# Mutating a minibinder against a deazaflavin-dependent oxidoreductase

Target, a nitroreductase family deazaflavin-dependent oxidoreductase from Actinomycetes: MPLHGEYDPSPTEWVREQVALYEATDGVEGGTFLDLPVIILSHKGAKSGKIRKNPLMRVQHDGTYAVVASNGGGPLPVWYQNLVANPLVELQDGALKQDMVAREVSGEEKAEWWKRADAAYPDFVQYRATAGREIPVFVLEPVEG

Starting binder, 63 residues: MKKFKSEREMMEYILREIRKLRREGKLTLDESYELFQKRYYELPSFEGEISLEDAKELFGFFQ

The two are predicted to dock like this:
């Protein structure tokens, strides 16, 4: 089921510019942060119903993805609440765009995804150690046909 | 002083500095936000402004 709604651009110019560049070039430009690959997560704002877009560190395994709500060790990012309220998202990874459903993971599944996340961005180890809260992880799975 | 081709390049440079200090245990999270904002204004600027709230968002962005 495709994601629908009016686009609500980030108030932060740098974020708006990266999203626009990423989308215009299928990630050929704007496709990295700190020399690491990123994806664009498009999701519905829980209050506004509008489409929000966030570049996030790419964490992937065999056609599934994870997005980590670490916020650099700070408070839960706003997009966490958006995904809880409406788990339907669009993920863009380079030229690949697909509708996906977010599912928050726990237990051993979360531990496996942390291994993949830490391999993708090692600073997650420190963010977990210093956050003072559990850091949520969503697995993104393709929407069924 | 380091010259940057874009504001994004400058911001990434600052974030790498902060990440290093964080890994070394030399900065708290709040100090990281303040240092990011401070460095943004100290380095060769591109036209733009960054509030402390923007610095918090950018620091946590992607991370």
């Amino acid at each position: 089921m495709p994601l629908h709604g009016e686009y609500d651009p980030s108030p932060t110019e740098w974020v708006r510019e990266q999203v626009a560049l990423y989308e215009a070039t299928d990630g050929v430009e704007g496709g990295t942060f700190l020399d690491l690959p990123v994806i664009i997560l498009s999701h519905k704002g829980a209050k506004s119903g509008k489409i929000r877009k966030n570049p996030l560190m790419r964490v992937q395994h065999d056609g599934t993805y994870a997005v980590v709500a670490s916020n650099g060790g700070g408070p839960l990012p706003v997009w966490y609440q958006n995904l809880v309220a409406n788990p339907l998202v669009e993920l863009q990874d380079g030229a690949l765009k697909q509708d996906m459903v977010a599912r928050e993971v726990s237990g051993e599944e979360k531990a496996e995804w942390w291994k993949r996340a830490d391999a993708a961005y090692p600073d997650f180890v420190q963010y977990r150690a210093t956050a003072g809260r559990e850091i949520p992880v969503f697995v993104l799975e393709p929407v069924e046909g | 002083m380091k010259k940057f081709k874009s504001e994004r390049e400058m911001m990434e440079y600052i974030l790498r500095e902060i990440r290093k200090l964080r890994r070394e245990g030399k900065l708290t999270l709040d100090e990281s936000y303040e240092l990011f904002q401070k460095r943004y204004y100290e380095l060769p600027s591109f036209e733009g402004e960054i509030s402390l709230e923007d610095a918090k968002e950018l620091f946590g962005f992607f991370q």

The site combined a hydrophobic patch, including target Trp14, Phe33, Leu34, Pro55 and Met57, with polar groups such as target Tyr121, Tyr127, Asp35 and Asp123. The binder met it with helix 1, helix 3 and its C-terminus. All structures and outcomes here came from computational prediction, not from an assay. Each round mutated the best binder so far, called the reference.

## Round 1: Arg22Gln

Arg22Gln changed a helix 1 residue whose backbone hydrogen-bonded to target Gln126. Relative to the reference, it gave an equivalent predicted binder and was not kept. Gln22 preserved the bond, probably because it needed only the backbone, while binder Arg19 stopped packing against target Tyr121.

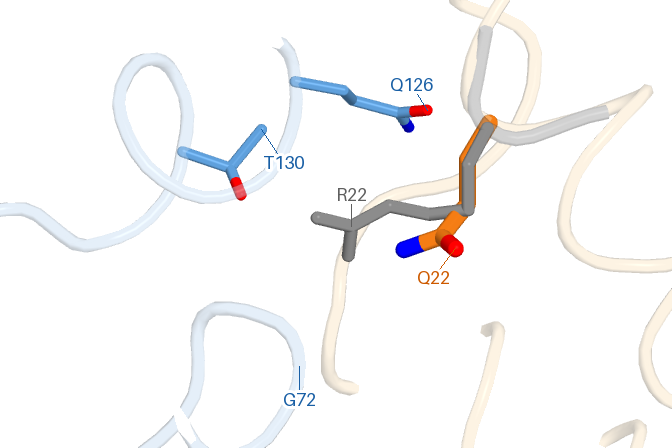
Arg22Gln, with the old side chain gray, the new one orange, and target Gly72, Gln126 and Thr130 blue. Only one of the repeated predictions is pictured each time, with dashes for its possible hydrogen bonds; the text goes by what most predictions agree on, which may be fewer bonds.

## Round 2: Met11Ile, Gly60Ser and Gln63Leu

Binder Met11 lay against target Trp14, and binder Gly60 grazed target Asn71 and Gly72. The binder's terminal Gln63 hydrogen-bonded to target Tyr121 and Tyr127. Introducing Met11Ile, Gly60Ser and Gln63Leu raised predicted affinity, and all three were carried forward.

Ile11 added target Phe33 to its packing, and the Ser60 backbone bonded to target Asn71 and Trp79. Leu63 gave up the tyrosine bonds but kept its packing on target Tyr127 and its backbone bonds to target Ser70 and Gly72. No single mutation could be credited.

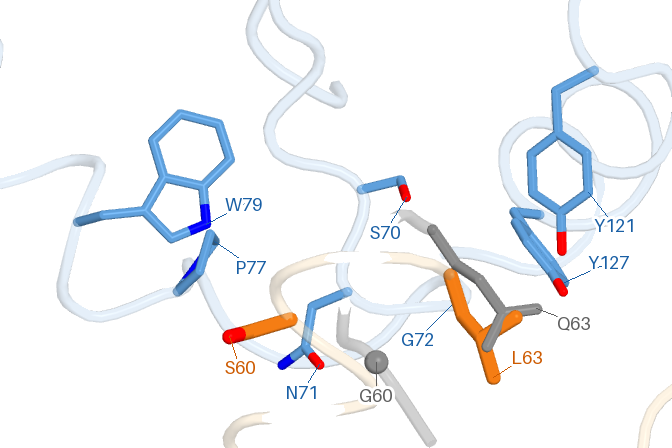
Gln63Leu and Gly60Ser among target Ser70, Asn71, Gly72, Trp79, Tyr121 and Tyr127.

## Round 3: Ile11Val

Ile11Val shortened the side chain resting on target Trp14 and Phe33. The variant looked neither better nor worse in the prediction, so the reference stood. Val11 reached both rings, and binder Glu7 and Arg8 gained packing on target Trp14, suggesting that the extra carbon was dispensable.

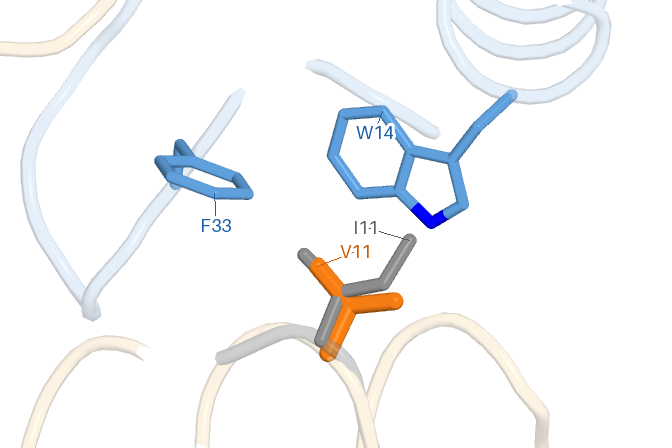
Ile11Val beside target Trp14 and Phe33.

## Round 4: Glu12Ser, Leu15Val and Leu58Met

Binder Glu12 lay across target Phe33 and Leu34 and hydrogen-bonded to the latter's backbone. Binder Leu15 and Leu58 touched target Phe33 and Trp14, respectively. Together, Glu12Ser, Leu15Val and Leu58Met made a poorer predicted binder and were dropped.

Ser12 hardly reached the target loop, whereas Val15 and Met58 kept their partners. The short serine was a plausible cause, though binder Phe62 also lost a backbone bond to target Tyr121.

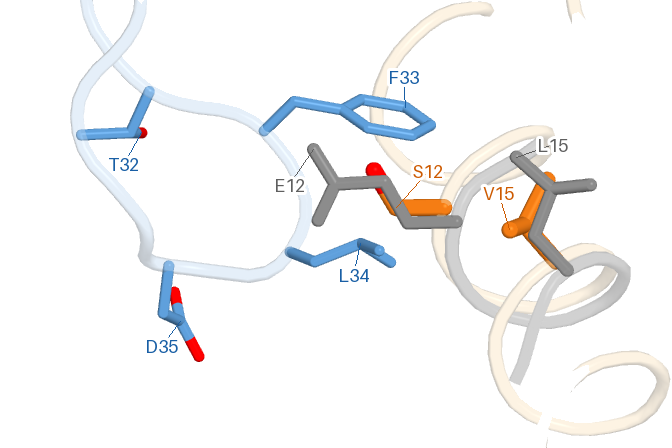
Glu12Ser and Leu15Val beside target Thr32, Phe33, Leu34 and Asp35.

## Round 5: Ile11Met, Asp54Glu and Leu63Gln

Ile11Met and Leu63Gln restored starting residues at positions touching target Trp14, Phe33 and Tyr127, while Asp54Glu lengthened a helix 3 side chain hydrogen-bonded to target Thr12. Introducing them lowered predicted affinity sharply, and they were discarded.

The variant could not be placed reliably on the target. Because the starting binder had docked with Met11 and Gln63, Glu54 was a suspect, but it was never tested alone.

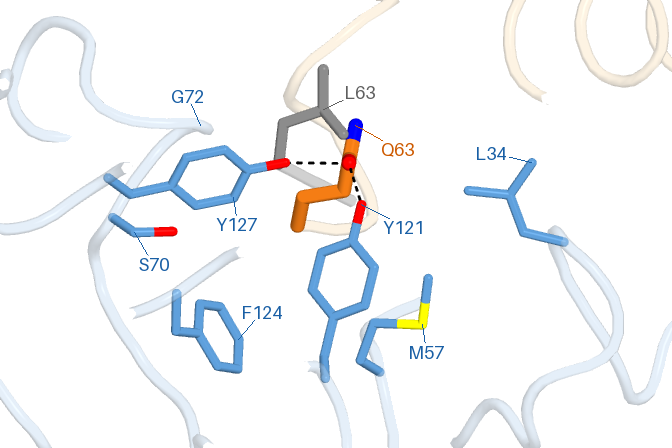
Leu63Gln among target Ser70, Gly72, Tyr121, Phe124 and Tyr127.

## Round 6: Ala55Val

Ala55Val enlarged a helix 3 residue that had no consistent contact with the target. The variant looked like a better binder in the prediction and became the reference. Val55 made no lasting contact either, so the interface did not explain the gain. It may have altered packing within the binder.

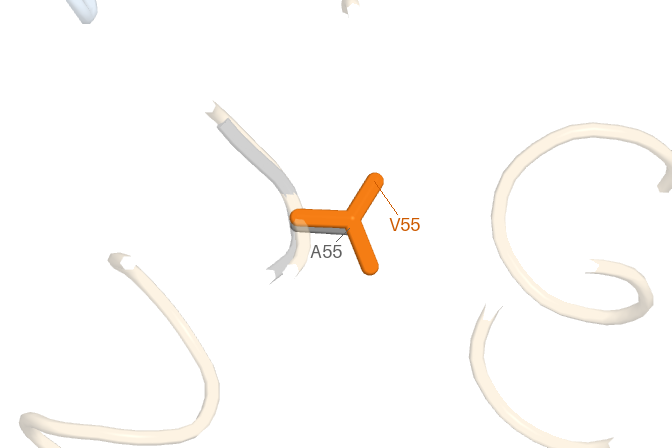
Ala55Val, with no target residue near enough to be drawn.

## Round 7: Arg8Gln

Arg8Gln replaced a helix 1 arginine that touched target Phe33 and hydrogen-bonded to the backbone of target Thr32. Relative to the reference, it made a better predicted binder and was kept.

Gln8 held both contacts and added packing on target Trp14. Binder Glu7 also settled against that ring, despite nearing the like charge of target Glu17. The shorter, neutral amide probably fitted beside the aromatics while still satisfying the backbone.

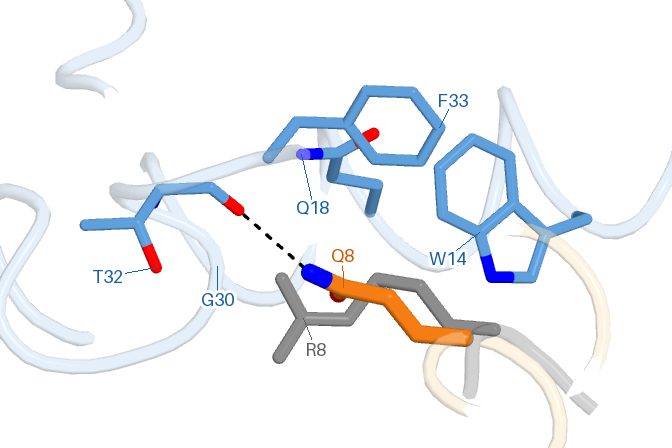
Arg8Gln beside target Trp14, Gln18, Thr32 and Phe33.

## Round 8: Arg19Gln

Arg19Gln removed a helix 1 charge that formed a salt bridge with target Asp123, on a side chain leaning against target Leu34. Introducing it raised predicted affinity, and it joined the reference.

Gln19 hydrogen-bonded to target Tyr121 and Tyr127 and packed against target Asp123. Engaging those tyrosines, which binder position 63 no longer bonded, apparently outweighed the salt bridge, perhaps because binder Arg23 still paired with the aspartate.

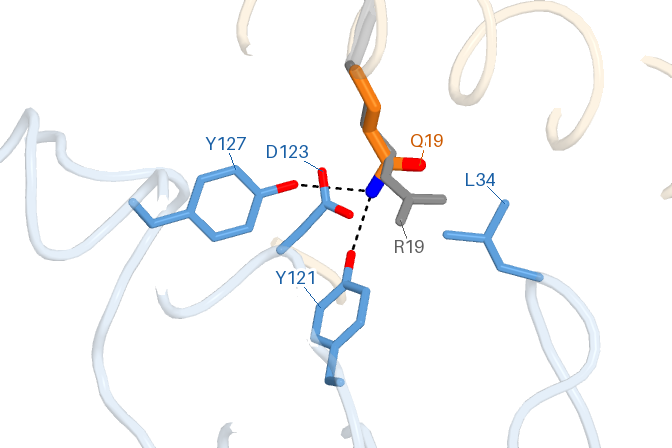
Arg19Gln among target Leu34, Tyr121, Asp123 and Tyr127.

## Round 9: Leu29Phe

Leu29Phe put a ring on helix 2, where leucine had only brushed target Asn71, Gly72, Gly74 and Pro75. The variant looked about equal to the reference in predicted binding and was set aside. Phe29 packed against that loop, but binder Glu57 lost contact with target Pro11. Covering a glycine-rich surface may have offered little hydrophobic burial.

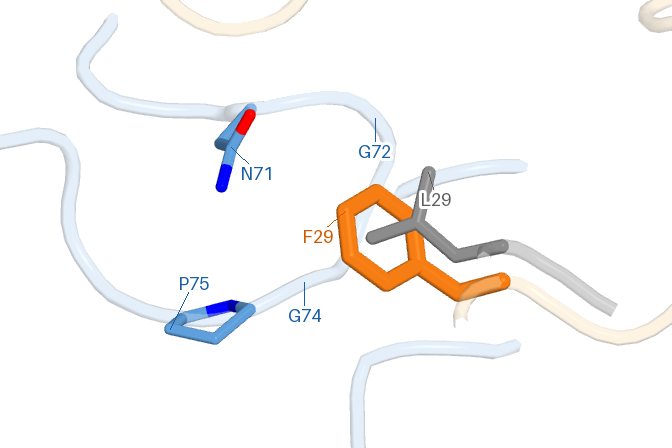
Leu29Phe beside target Asn71, Gly72, Gly74 and Pro75.

## Round 10: Ile11Leu

Ile11Leu moved the branch point of the side chain touching target Trp14 and Phe33. It made an equivalent predicted binder, and Ile11 stayed. Leu11 retained only the tryptophan contact. Taken with the valine result, this suggested a position tolerant of modest aliphatic side chains.

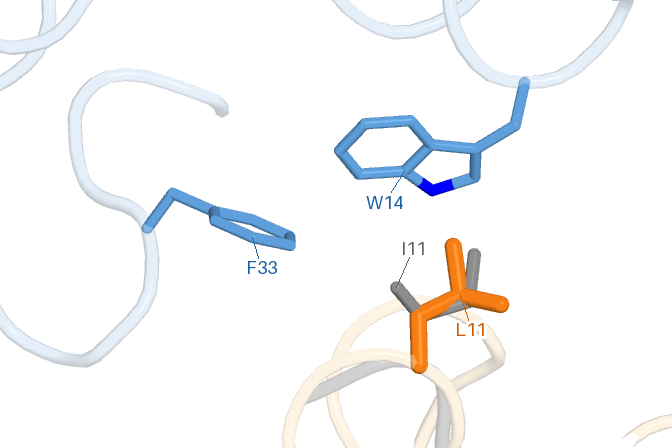
Ile11Leu beside target Trp14 and Phe33.

## Round 11: Tyr33Phe

Tyr33Phe removed the hydroxyl from a binder helix 2 residue that just grazed target Asn71. Introducing it lowered predicted affinity, and it was rejected. The new phenylalanine had no stable target contact, and binder Glu57 left target Pro11. Such small changes hardly explained the loss, though the hydroxyl may have supported the binder's own structure.

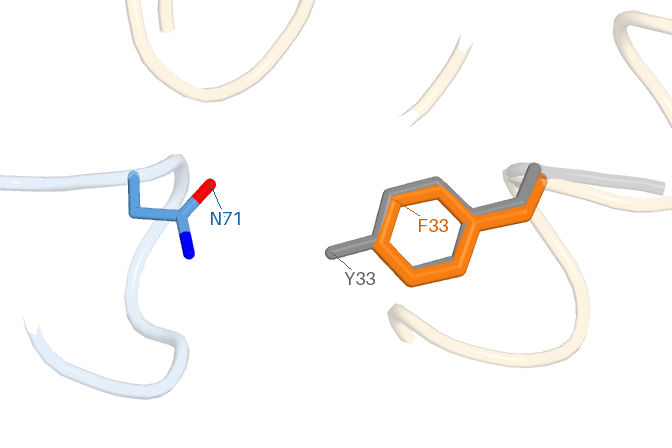
Binder Tyr33Phe near target Asn71.

## Round 12: Glu12Lys, Arg16Ile and Phe59Asp

Binder Glu12 bonded to the backbone of target Leu34, binder Arg16 paired with target Asp35, and binder Phe59 skimmed target Asn71. The variant with Glu12Lys, Arg16Ile and Phe59Asp looked like a far worse binder in the prediction and was dropped.

No dependable pose emerged. Losing the polar grip on the target loop could have been responsible, as could charging a helix 3 position that may have served the binder's core.

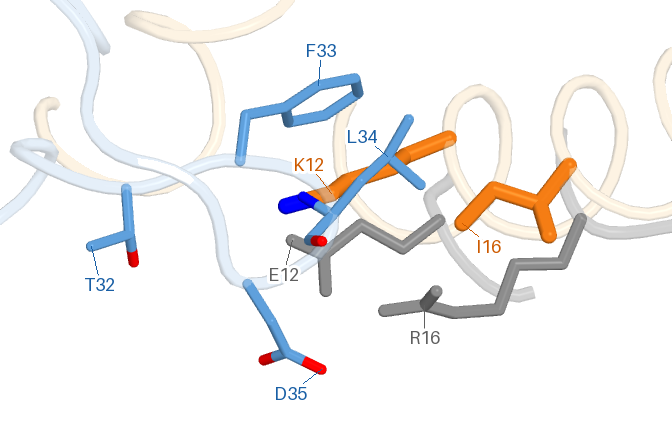
Glu12Lys and Arg16Ile, laid onto the reference pose, beside target Thr32, Phe33, Leu34 and Asp35.

## Round 13: Arg16Trp, Arg22Tyr and Ser60Tyr

Binder Arg16 bridged to target Asp35, binder Arg22 bonded to target Gly72 and Gln126, and the binder's Ser60 backbone bonded to target Asn71 and Trp79. Arg16Trp, Arg22Tyr and Ser60Tyr made a much poorer predicted binder and were not kept.

The pose was too uncertain to read. The bulky rings may have crowded these polar contacts, but their effects could not be separated.

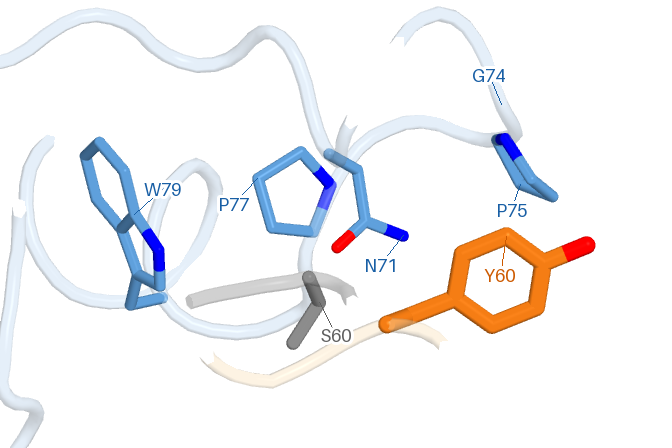
Ser60Tyr among target Asn71, Gly74, Pro75, Pro77 and Trp79.

## Round 14: Glu7Leu, Gln8Leu and Ile11Trp

Glu7Leu, Gln8Leu and Ile11Trp changed helix 1 residues that all touched target Trp14, with binder Gln8 also bonded to target Thr32. Introducing them greatly lowered predicted affinity, leaving the reference unchanged.

Leu7 lost steady contact, Leu8 kept only target Phe33, and Trp11 kept only target Trp14. On helix 3, binder Asp54 let go of target Thr12. Leucine could not replace the amide's hydrogen bond, and the tryptophan may have shifted the binder.

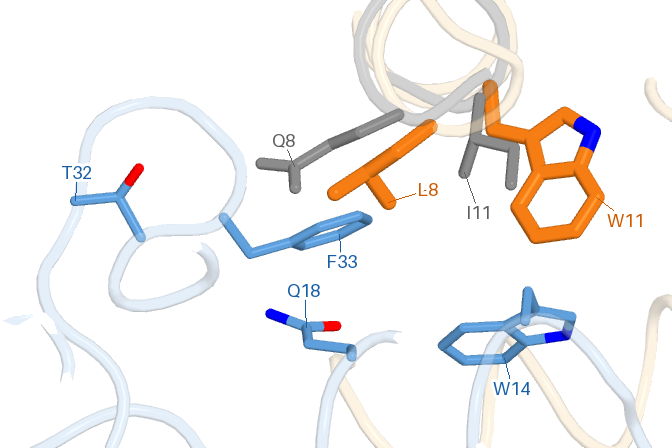
Gln8Leu and Ile11Trp beside target Trp14, Gln18, Thr32 and Phe33.

## Round 15: Glu57Gln

Glu57Gln neutralized a helix 3 residue that hydrogen-bonded to target Ser10 and Thr12, touched target Pro11 and formed a salt bridge with target Arg52. The variant looked like a worse binder in the model and was dropped. Gln57 kept the hydrogen bonds but lost the bridge and the proline contact. With shape nearly unchanged, charge was the likely difference.

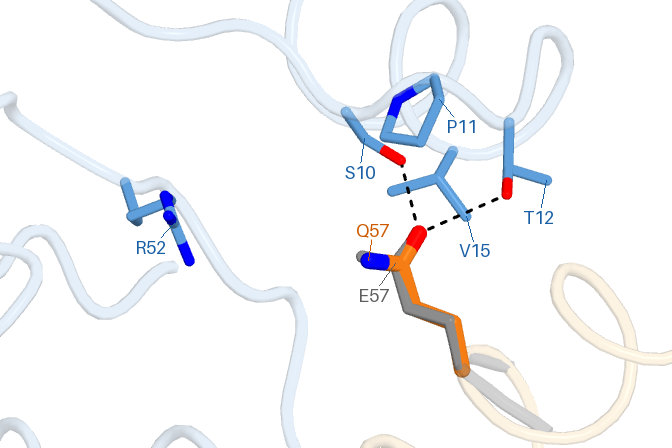
Glu57Gln among target Ser10, Pro11, Thr12 and Arg52.

## Round 16: Glu7Ile, Glu12Ile and Arg23Glu

Binder Glu7 touched target Trp14, binder Glu12 held target Phe33 and Leu34, and binder Arg23 paired with target Asp123. Relative to the reference, Glu7Ile, Glu12Ile and Arg23Glu made a far poorer predicted binder and were discarded.

Without a trustworthy pose, the cause stayed uncertain. Glu23 might have repelled the target aspartate, and the Ile12 side chain could offer no hydrogen bond.

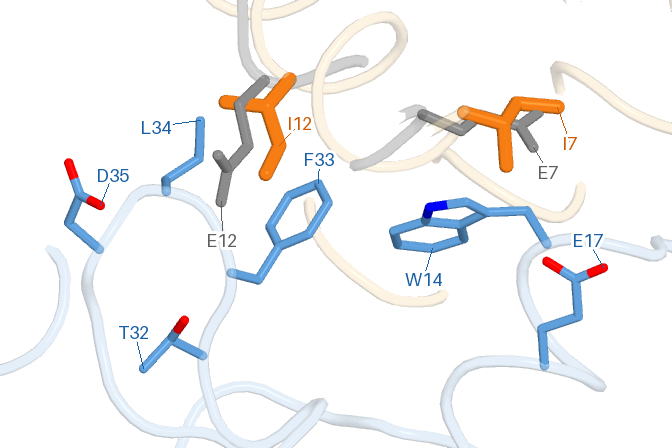
Glu12Ile and Glu7Ile near target Trp14, Glu17, Phe33 and Leu34.

## Round 17: Gln8Trp

Gln8Trp replaced the amide that lay against target Trp14 and Phe33 and bonded to the backbone of target Thr32. Introducing it lowered predicted affinity, so Gln8 stayed. Trp8 touched both rings and target Gln18 but lost the hydrogen bond. Extra packing apparently did not make up for it.

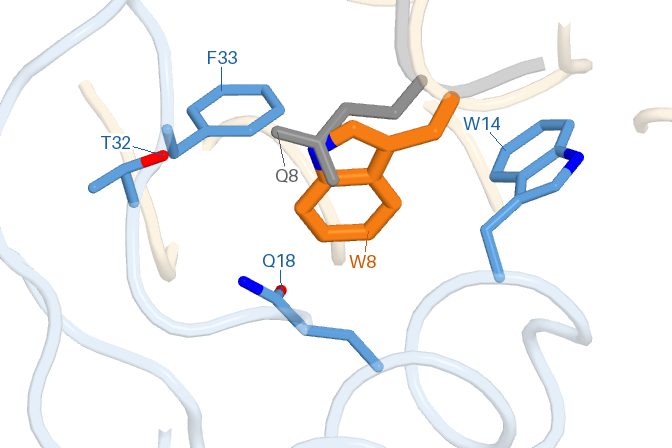
Gln8Trp beside target Trp14, Gln18, Thr32 and Phe33.

## Round 18: Gln19Glu, Tyr33Glu and Phe62Leu

Binder Gln19 bonded to target Tyr121 and Tyr127, binder Tyr33 grazed target Asn71, and binder Phe62 nestled among target Trp14, Phe33, Val38, Pro55 and Met57. The variant with Gln19Glu, Tyr33Glu and Phe62Leu looked far worse in predicted binding and was rejected.

Glu19 lost the tyrosine bonds and sat near the like charge of target Asp123, while Glu33 found no steady partner. Leu62 gained target Leu56 but lost target Val38 and Met57. Repulsion and a less well filled pocket could both have contributed.

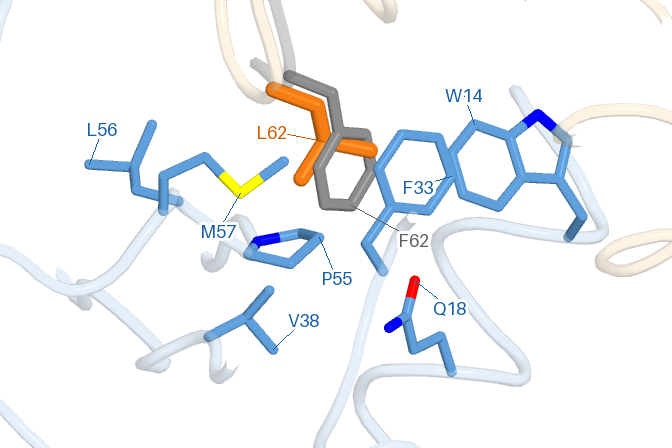
Phe62Leu among target Trp14, Phe33, Val38, Pro55, Leu56 and Met57.

## Round 19: Glu12Ala

Glu12Ala truncated the side chain that covered target Phe33 and Leu34 and bonded to the latter's backbone. On its own, it made a much poorer predicted binder and was not kept.

Ala12 touched only target Phe33, and binder Glu7 and Gln8 came away from target Trp14. The glutamate probably anchored this stretch of helix 1, consistent with the losses in every combination that replaced it.

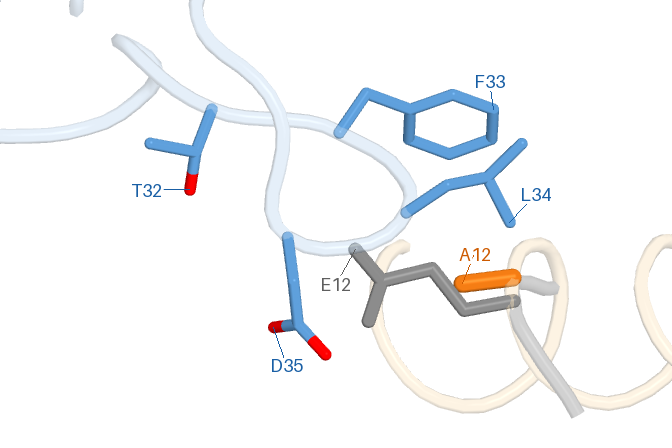
Glu12Ala beside target Thr32, Phe33, Leu34 and Asp35.

## The final design

The best design was the reference from round 8, carrying Arg8Gln, Met11Ile, Arg19Gln, Ala55Val, Gly60Ser and Gln63Leu. It was predicted to bind far better than the start, with a confidently modelled interface.

Final sequence: MKKFKSEQEMIEYILREIQKLRREGKLTLDESYELFQKRYYELPSFEGEISLEDVKELFSFFL

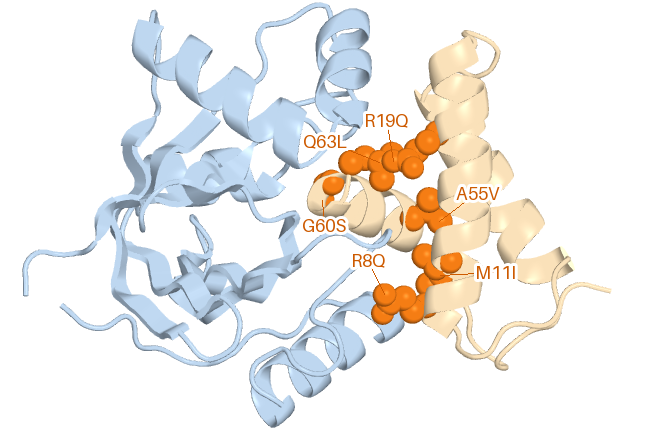
The final complex, with the target pale blue, the binder pale orange, and side chains that differ from the start as orange spheres.

## What this target wants from a binder

The predictions favored a hydrophobic center ringed by well-placed polar groups. Binder Ile11, Leu15, Leu58, Phe61 and Phe62 covered the patch around target Trp14, Phe33 and Pro55, with valine or leucine serving equally at position 11. Binder Ser60 and Leu63 added backbone bonds to the loop around target Asn71.

Single mutations gave the clearest preferences: glutamate at binder position 12 for the target Leu34 backbone, glutamine at 8 for packing plus a bond to target Thr32, glutamine at 19 for the target tyrosines, and glutamate at 57 opposite target Arg52. Binder Val55 and Tyr33 were also favored despite little or no contact. Binder Arg16 and Arg23 complemented target Asp35 and Asp123, though neither was tested alone.

The predictions disfavored truncating binder position 12, neutralizing 57, or trading the hydrogen bond at 8 for bulk. Less certainly, the combined mutations argued against acids facing target Asp123, large rings at binder positions 11, 16, 22 and 60, and a smaller side chain at 62.